Researcher: The target is a DUF4258 domain-containing protein from Bacillales, and the binder is a 91-residue minibinder.
Target sequence: MVKNPGVKVDWSNVSDHGMQRLEQRGVSEAEVNSWVKNGKALEQNGGSKWLYVTKQGAAVVAKDGTLVTVIPAANYDANMWSTVTRLFGSK
Starting binder sequence: QQQQQDDDDDDDDADRDDEFYEAAILIMLSILGTIAQGNPSNFSASVVKKASKAIKRELKKQFPGASDEEFEDAADTFKQLVALYLEANSE

Structure prediction before any mutation:
Amino acid sequence: MVKNPGVKVDWSNVSDHGMQRLEQRGVSEAEVNSWVKNGKALEQNGGSKWLYVTKQGAAVVAKDGTLVTVIPAANYDANMWSTVTRLFGSK
Amino acid sequence: QQQQQDDDDDDDDADRDDEFYEAAILIMLSILGTIAQGNPSNFSASVVKKASKAIKRELKKQFPGASDEEFEDAADTFKQLVALYLEANSE
């Protein structure tokens, strides 16, 4: 199984538009860093991007540190919550 | 005039990736939750194949300019997500 690769966001590479999207979605840099640290990691696009899923939100980060997208848990619907809860199980 | 600075083309690429990956992740998390309904026995090879095709079809409707590789990558991510879900629920 794919282990969390430790790929982190390079915040110096995040554009003004990228920072505006974080602000619009109510997500801080610290929250994204936490999701990358603690999330379930899924390999995308042959390893050039990584999806991190947590109960607090999800982020896609390119291996060069580019932040591709963020999804706060407020945007999860009931079916998504069911999925995420089961990924992190209370065990 | 500040808005008319020459960064619009770079922002378009980043905006497109943001929109595509966000939509793909929301769709696949929601579809997985719909199928599972808290029961991993609901996954079969044929159900996963049908769901993968549905995800690609929906993404093609929303993003007709995206490449086939991007649609296939979303389907691959979904299959990884199913595998993680089944692992988390296998004890």
Structures and binding effects here are all computed predictions, not measurements. The first variant is S30W/T77D, with one mutation in helix 1 and one in helix 3. How does it compare with the starting design?

Modeller: It underperforms in silico by a wide margin, so the starting design remains the running best. Binder Ser30 hydrogen-bonds to the target's Asp77, and binder Thr77 hydrogen-bonds to and packs against the target's Gln44. The variant's pose is too uncertain to show what replaces those contacts. One plausible reason is size: tryptophan is far bulkier than the serine it replaces. The pair doesn't show which mutation matters more.

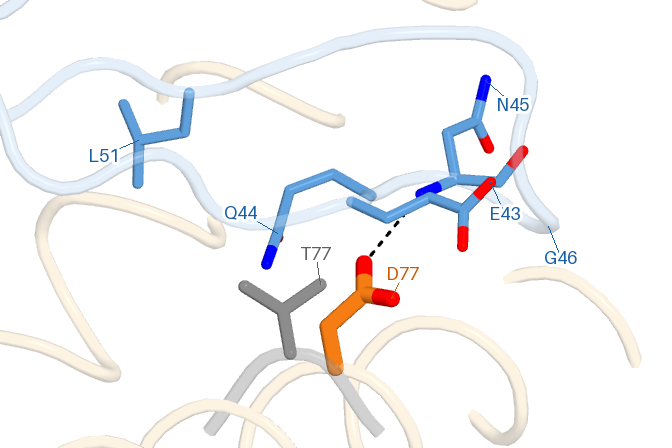
T77D on the binder, with the old side chain in gray, the new one in orange and target residues Glu43, Gln44 and Asn45 among those in blue. Only one of the repeated predictions is pictured each time, with dashes for its possible hydrogen bonds; only those that persist from model to model count as bonds in the text.

Researcher: Next is T34H/G38Y, both toward the end of helix 1. What is the effect?

Modeller: The calculation puts it level with the running best, so it isn't carried forward. Thr34 hydrogen-bonds to the target's Asn79, while His34 only grazes it. Gly38 offers a backbone hydrogen bond to the target's Arg86, and Tyr38 has no lasting contact. Further up the helix, Asp11 loses His17, Asp15 loses its salt bridge to Arg21, and Asp18 loses the one to Arg25. The only gain is binder Thr77 packing on the target's Leu42. The contacts don't explain why so many losses leave the prediction unchanged.

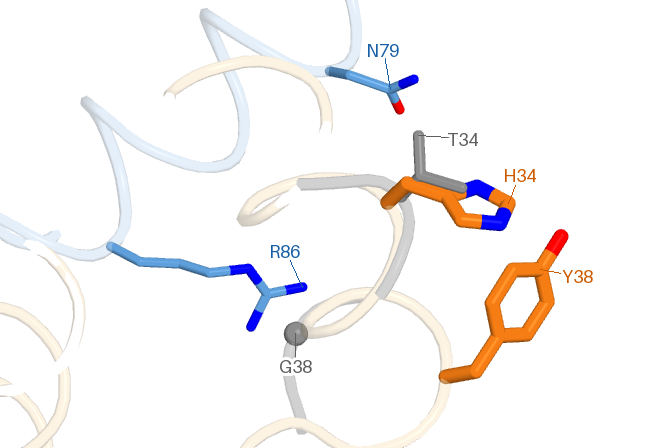
T34H and G38Y on the binder, beside target residues Asn79 and Arg86.

Researcher: Now Y85F/E87W, near the end of helix 3?

Modeller: This one comes out behind in the prediction, and the running best stands. Yet the partners are the same: residue 85 packs on the target's Arg86 as tyrosine or phenylalanine, and residue 87 packs on the target's Met1 as glutamate or tryptophan. The contacts therefore don't explain the drop. The mutations do remove a hydroxyl and a negative charge, but nothing here shows that either loss is the cause.

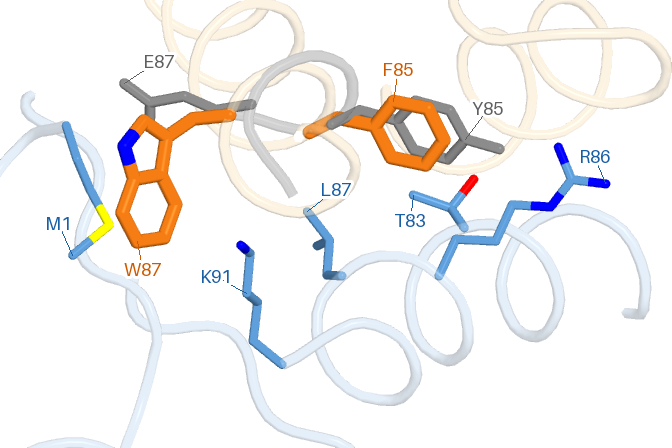
Y85F and E87W on the binder, with target residues Met1, Arg86 and Leu87 among those drawn.

Researcher: What about L29E/A83E, in helices 1 and 3?

Modeller: The predicted effect is strongly negative, and neither mutation is kept. Leu29 packs on the target's Met80 and Thr83, and its backbone hydrogen-bonds to Thr83. Ala83 has no steady contact with the target. The variant has no reliable pose, so its new contacts can't be read. A likely reason is that a charged glutamate suits the greasy surface of Met80 poorly, though A83E could also contribute.

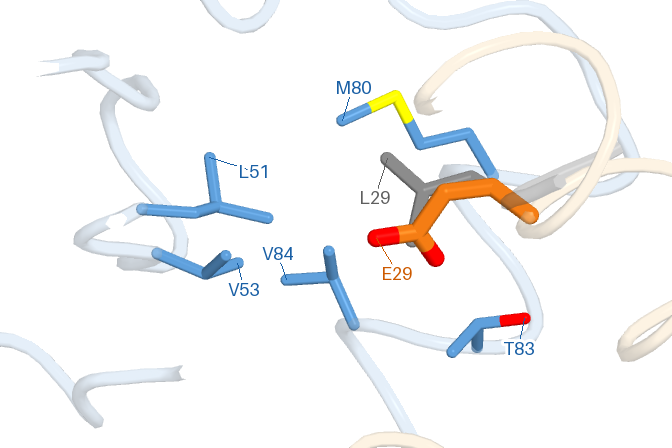
L29E on the binder, with target residues Met80, Thr83 and Val84 among those drawn.

Researcher: And D18E/Y21V, two neighbors on helix 1?

Modeller: It is heavily disfavored by the calculation, so the running best is unchanged. Asp18 makes salt bridges to the target's Arg21 and Arg25 and a hydrogen bond to Thr69. Glu18 keeps only the Arg21 bridge and packs on Thr69. Tyr21 spans the target's Gln44, Lys49, Val60 and Val68, whereas Val21 reaches just the two valines. Asp11 and Asp15 also lose their contacts with His17 and Arg21. Valine is probably too small to cover what tyrosine covers, but this pair alone can't separate the two mutations.

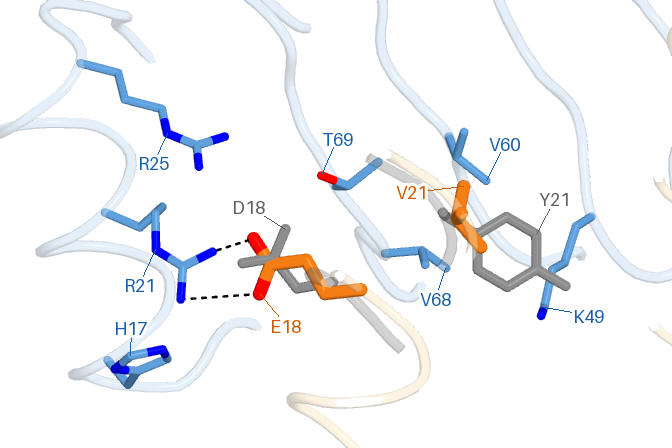
D18E and Y21V on the binder, with target residues Arg21, Arg25, Lys49 and Val68 among those drawn.

Researcher: Then L81K/E87K, both in helix 3?

Modeller: It falls far behind in the prediction and is dropped. Leu81 packs between the target's Leu42 and Leu87, and Glu87 packs on the target's Met1. No dependable pose exists for the variant, so the fate of those contacts is unknown. The simplest inference is that lysine's charge is a poor match for two leucines. E87K may add to the loss.

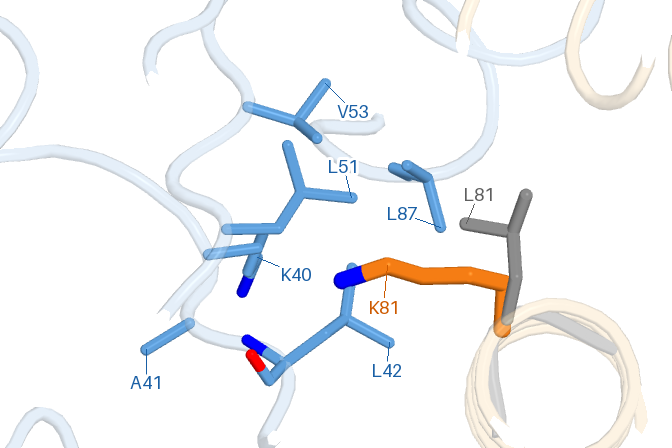
L81K laid onto the earlier design's pose, with target residues Leu42 and Leu87 among those drawn.

Researcher: How does D11W/S30F do, with both mutations in helix 1?

Modeller: It underperforms in silico, and the running best stays put. Trp11 still packs on the target's His17, as Asp11 does. Phe30 gives up serine's hydrogen bond to the target's Asp77 and packs on Asn79 instead. Phenylalanine's side chain can't hydrogen-bond, which may account for some of the drop, although D11W also removes a negative charge.

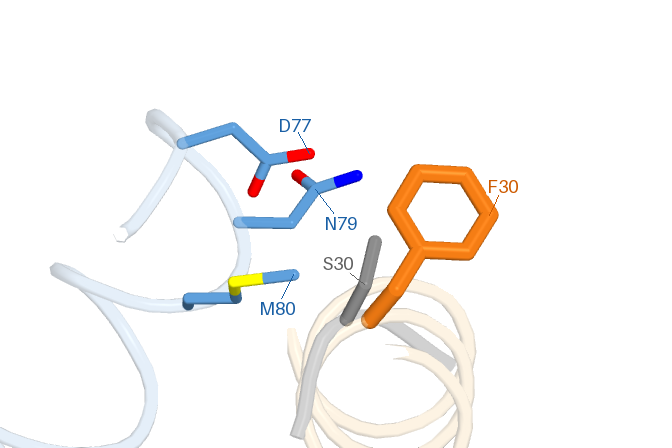
S30F on the binder, near target residues Asp77, Asn79 and Met80.

Researcher: D11E/D18E keeps the charge at both positions but lengthens the side chains. Does that matter?

Modeller: Hardly at all: the prediction is about even, so the running best is retained. Glu11 only brushes the target's Ser15 and His17. Glu18 holds the salt bridge to Arg21 and packs on Arg21 and Thr69, but loses the bridge to Arg25 and the hydrogen bond to Thr69. Keeping the negative charge may be what limits the damage. The result also hints that D18E wasn't the main problem when it came with Y21V, without proving it.

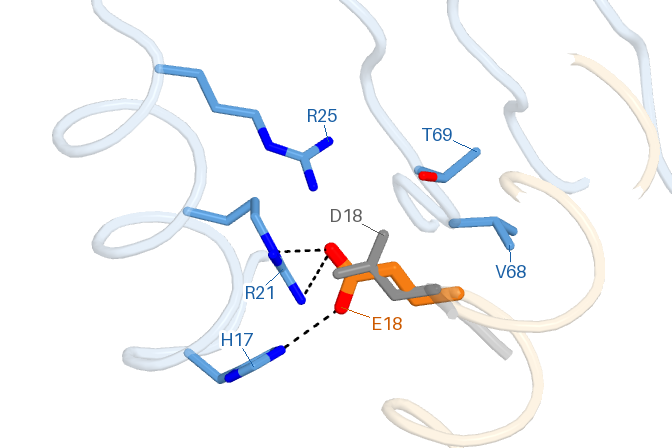
D18E on the binder, with target residues Arg21, Arg25 and Thr69 among those drawn.

Researcher: Next, E22A/T34R, again in helix 1?

Modeller: It outperforms the running best in silico and replaces it, so both mutations carry forward. Ala22 loses glutamate's salt bridge to the target's Arg25 but still packs on Ile71. Arg34 barely meets Asn79, where threonine had a hydrogen bond. Elsewhere, Asp15 now packs on His17 and Tyr85 on Leu87. Small, nonpolar alanine may simply sit more comfortably against Ile71. Even so, the contacts only partly explain the gain, and the credit can't be divided.

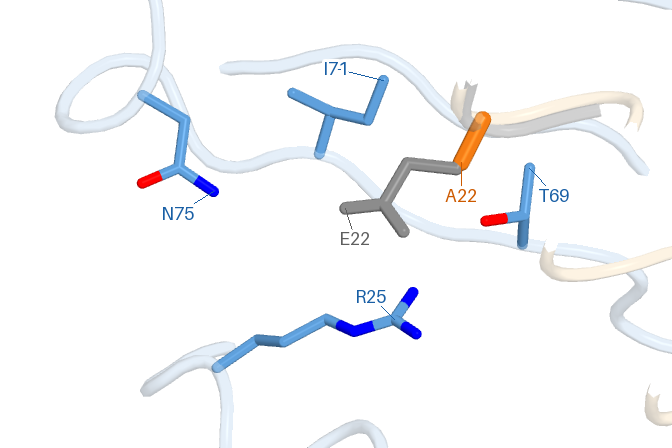
E22A on the binder, with target residues Arg25 and Ile71 among those drawn.

Researcher: On that new background, what does I25A/D73S do?

Modeller: The predicted effect is close to neutral, so it isn't adopted. Ala25 keeps the target's Leu51 but loses Ile71. Ser73 keeps aspartate's hydrogen bond to the backbone of Asn45 and adds one to that residue's side chain, while losing Gln44. Tyr21 also gains a hydrogen bond to Asn45, but Leu29 loses its packing on Val84. Perhaps the added polar contacts offset the smaller greasy one.

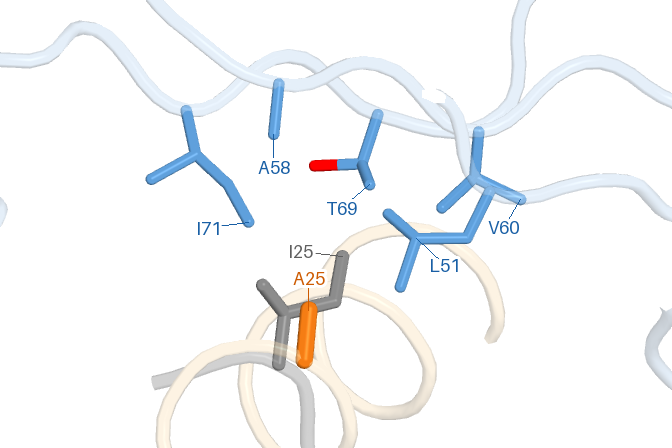
I25A on the binder, with target residues Leu51 and Ile71 among those drawn.

Researcher: L29I/E70D looks conservative. Is it?

Modeller: Not according to the calculation, which disfavors it, and the running best holds. Ile29 keeps Met80, Thr83 and the backbone hydrogen bond to Thr83, but no longer packs on the target's Val84. Residue 70, in helix 3, has no steady contact as glutamate or aspartate. Binder Leu81 also lets go of the target's Leu87. Isoleucine is the same size as leucine but branches differently, which may explain the poorer fit.

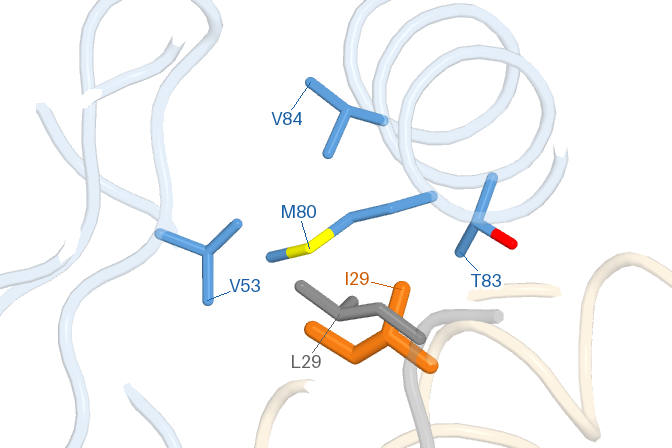
L29I on the binder, with target residues Met80, Thr83 and Val84 among those drawn.

Researcher: What if L29I comes with a change at the tyrosine, as Y21Q/L29I?

Modeller: That variant also comes out behind in the prediction and is set aside. Gln21 hydrogen-bonds to the target's Gln44 and packs on Val68 and Thr69, but loses Lys49 and Val60. Ile29 again misses Val84. Glutamine has no aromatic ring to spread over this patch, a plausible handicap. Still, L29I is in both disfavored pairs, so Y21Q can't be blamed alone.

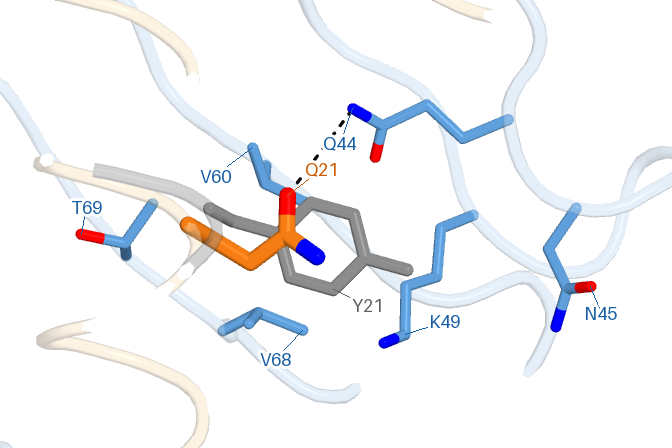
Y21Q on the binder, with target residues Gln44, Lys49, Val60 and Val68 among those drawn.

Researcher: And I25L/L29N?

Modeller: The predicted effect is negative, and large, so the running best is kept. Leu25 holds the target's Leu51 and Ile71 and even adds Met80. Asn29 keeps Met80 and the backbone hydrogen bond to Thr83, but loses its packing on Thr83 and Val84. Binder residues Leu81 and Tyr85 both lose Leu87. The likelier weak point is polar asparagine in a mostly greasy contact, though the pair doesn't isolate it.

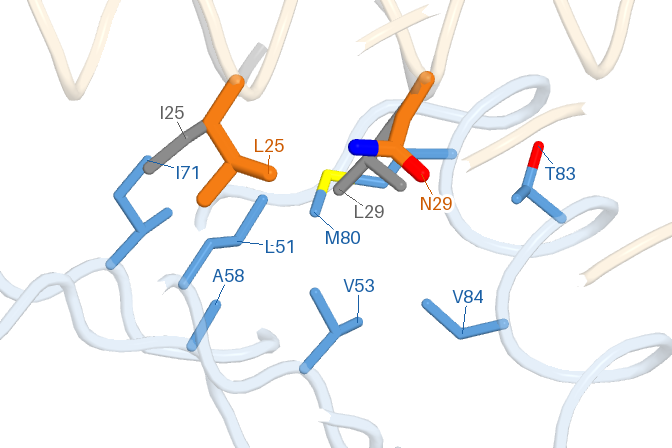
I25L and L29N on the binder, with target residues Leu51, Ile71, Met80 and Thr83 among those drawn.

Researcher: L26R/E70D puts a charge where helix 1 has a leucine. How does that go?

Modeller: It is favored by the calculation and becomes the running best. Leu26 packs on the target's Ile71 and Met80. Arg26 gives up Ile71, stays on Met80 and hydrogen-bonds to the backbone of Asn75. Asp70 just grazes Asn45, and Tyr21 gains a hydrogen bond to that same residue. Arginine's length may let it pack and hydrogen-bond at once. E70D also appears in a disfavored pair, so it is no sure benefit, but its share here is unresolved.

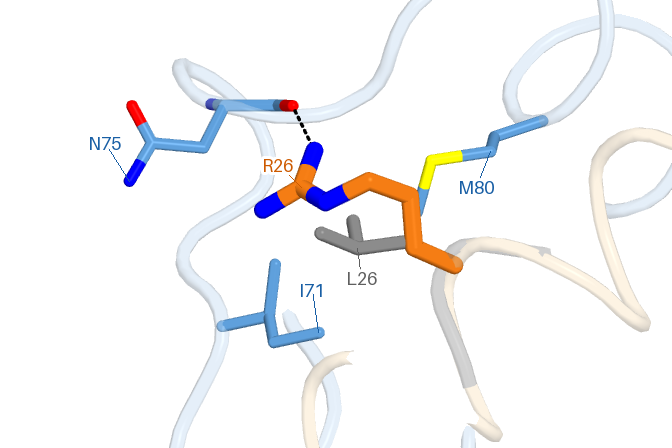
L26R on the binder, near target residues Ile71, Asn75 and Met80.

Researcher: Now D17E/S41N, one in helix 1 and one in a loop?

Modeller: It comes out ahead in the prediction, and both mutations join the running best. Asp17 scarcely reaches the target's Lys49 and Val68. Glu17 packs on both and forms a salt bridge with Lys49, probably because its side chain is longer. Residue 41 has no steady contact before or after. The visible improvement is therefore at position 17, although S41N isn't tested separately.

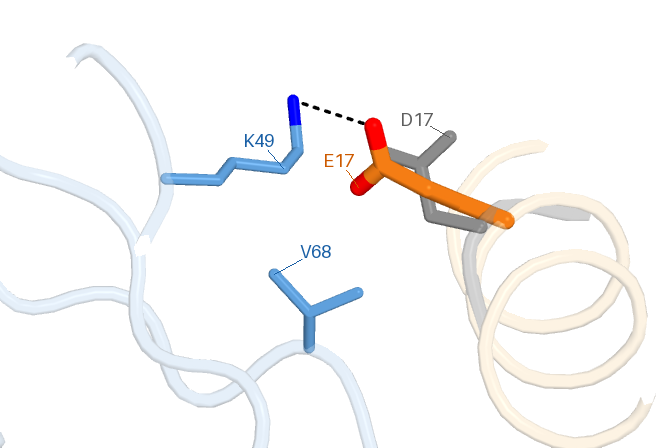
D17E on the binder, beside target residues Lys49 and Val68.

Researcher: What does D12R/S44T change?

Modeller: Very little: the calculation sees no real difference, and the running best stays. Neither position has a steady target contact before or after, which fits a flat result. Two contacts do vanish elsewhere, Ser30's hydrogen bond to the target's Asp77 and Ala36's packing on Arg86, with no clear predicted cost.

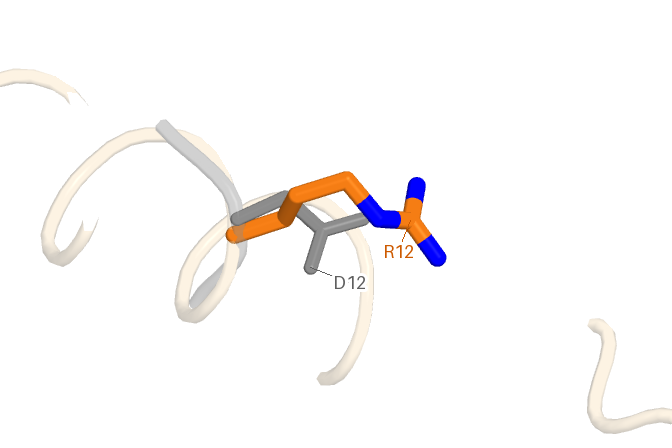
D12R on the binder, with no target residue close enough to be drawn.

Researcher: And D15Y/A36P, both in helix 1?

Modeller: It underperforms badly in silico and is rejected. Asp15 hydrogen-bonds to and packs on the target's His17, and has a salt bridge to Arg21. Tyr15 keeps none of this. Ala36 packs on Arg86, and Pro36 doesn't. Tyrosine has no negative charge to offer Arg21, a likely part of the loss, but the proline's share can't be separated.

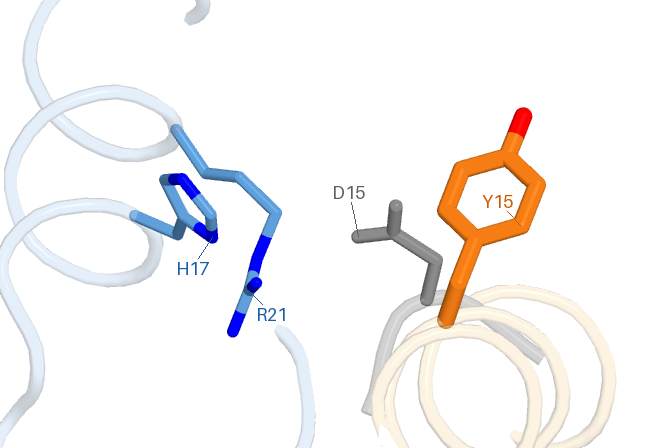
D15Y on the binder, beside target residues His17 and Arg21.

Researcher: Then Y21R/L81Y, across helices 1 and 3?

Modeller: The calculation disfavors it strongly, so the running best is unchanged. Arg21 hydrogen-bonds to the target's Gln44 and Asn45, but it loses Val68 and sits close to Lys49, a like charge. That repulsion is a reasonable suspect. Tyr81 actually touches more of the target than Leu81 does, adding Leu51, Val53 and Leu87 to Leu42. Meanwhile binder Thr77 loses Gln44 altogether. More contact at one position evidently doesn't rescue the pair.

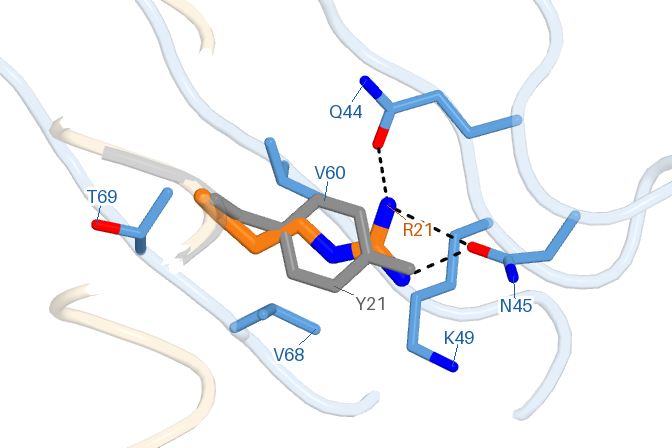
Y21R on the binder, with target residues Gln44, Asn45, Lys49 and Val68 among those drawn.

Researcher: Which design is the overall best?

Modeller: The one carrying E22A/T34R, L26R/E70D and D17E/S41N. It outperforms the starting design by a wide margin in silico; whether it really binds is unknown.
Final binder sequence: QQQQQDDDDDDDDADREDEFYAAAIRIMLSILGRIAQGNPNNFSASVVKKASKAIKRELKKQFPGASDEDFEDAADTFKQLVALYLEANSE

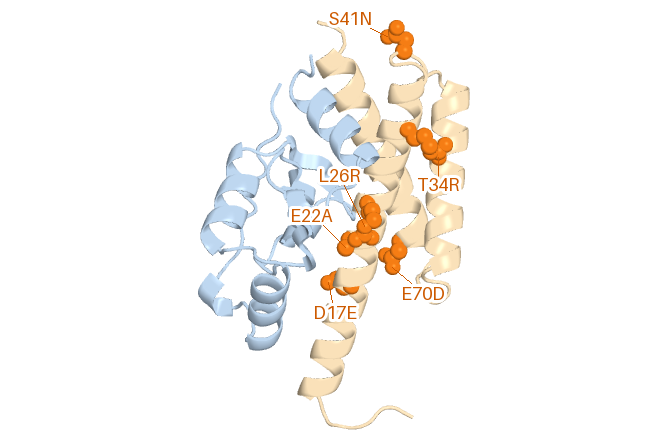
The whole final complex, with the target in pale blue, the binder in pale orange and the side chains that differ from the start as orange spheres.

Researcher: So what does this target want from a binder?

Modeller: The predictions favor negative charge at the start of helix 1, facing the target's His17, Arg21, Arg25 and Lys49. Asp15 and Asp18 supply it, and glutamate at 17 reaches Lys49. Position 18 may tolerate glutamate, but D15Y appears only in a strongly disfavored pair.

Position 21 favors tyrosine, which covers Gln44, Lys49, Val60 and Val68. Valine, glutamine and arginine there all come in disfavored pairs. Position 29 favors leucine against Met80 and Thr83: isoleucine, asparagine and glutamate all come in losing pairs. In helix 3, Leu81 suits Leu42, and lysine or tyrosine there comes with a large predicted loss. Each of these variants carries a second mutation, so the lessons are strong hints, not proof.

Small or polar side chains also have a place. Ser30 can hydrogen-bond to Asp77, and both bulky aromatic replacements sit in disfavored pairs. Thr77 pairs with Gln44, while position 73 seems to accept aspartate or serine near Asn45. Alanine at 22 and arginine at 26 belong to favored pairs, so a charge beside Met80 isn't always a fault.

What to avoid, then, is losing the acidic residues that face the target's basic ones, shrinking or charging position 21, and replacing the leucines at 29 and 81. Positions without target contact, such as 12 and 44, look like poor places to seek a gain.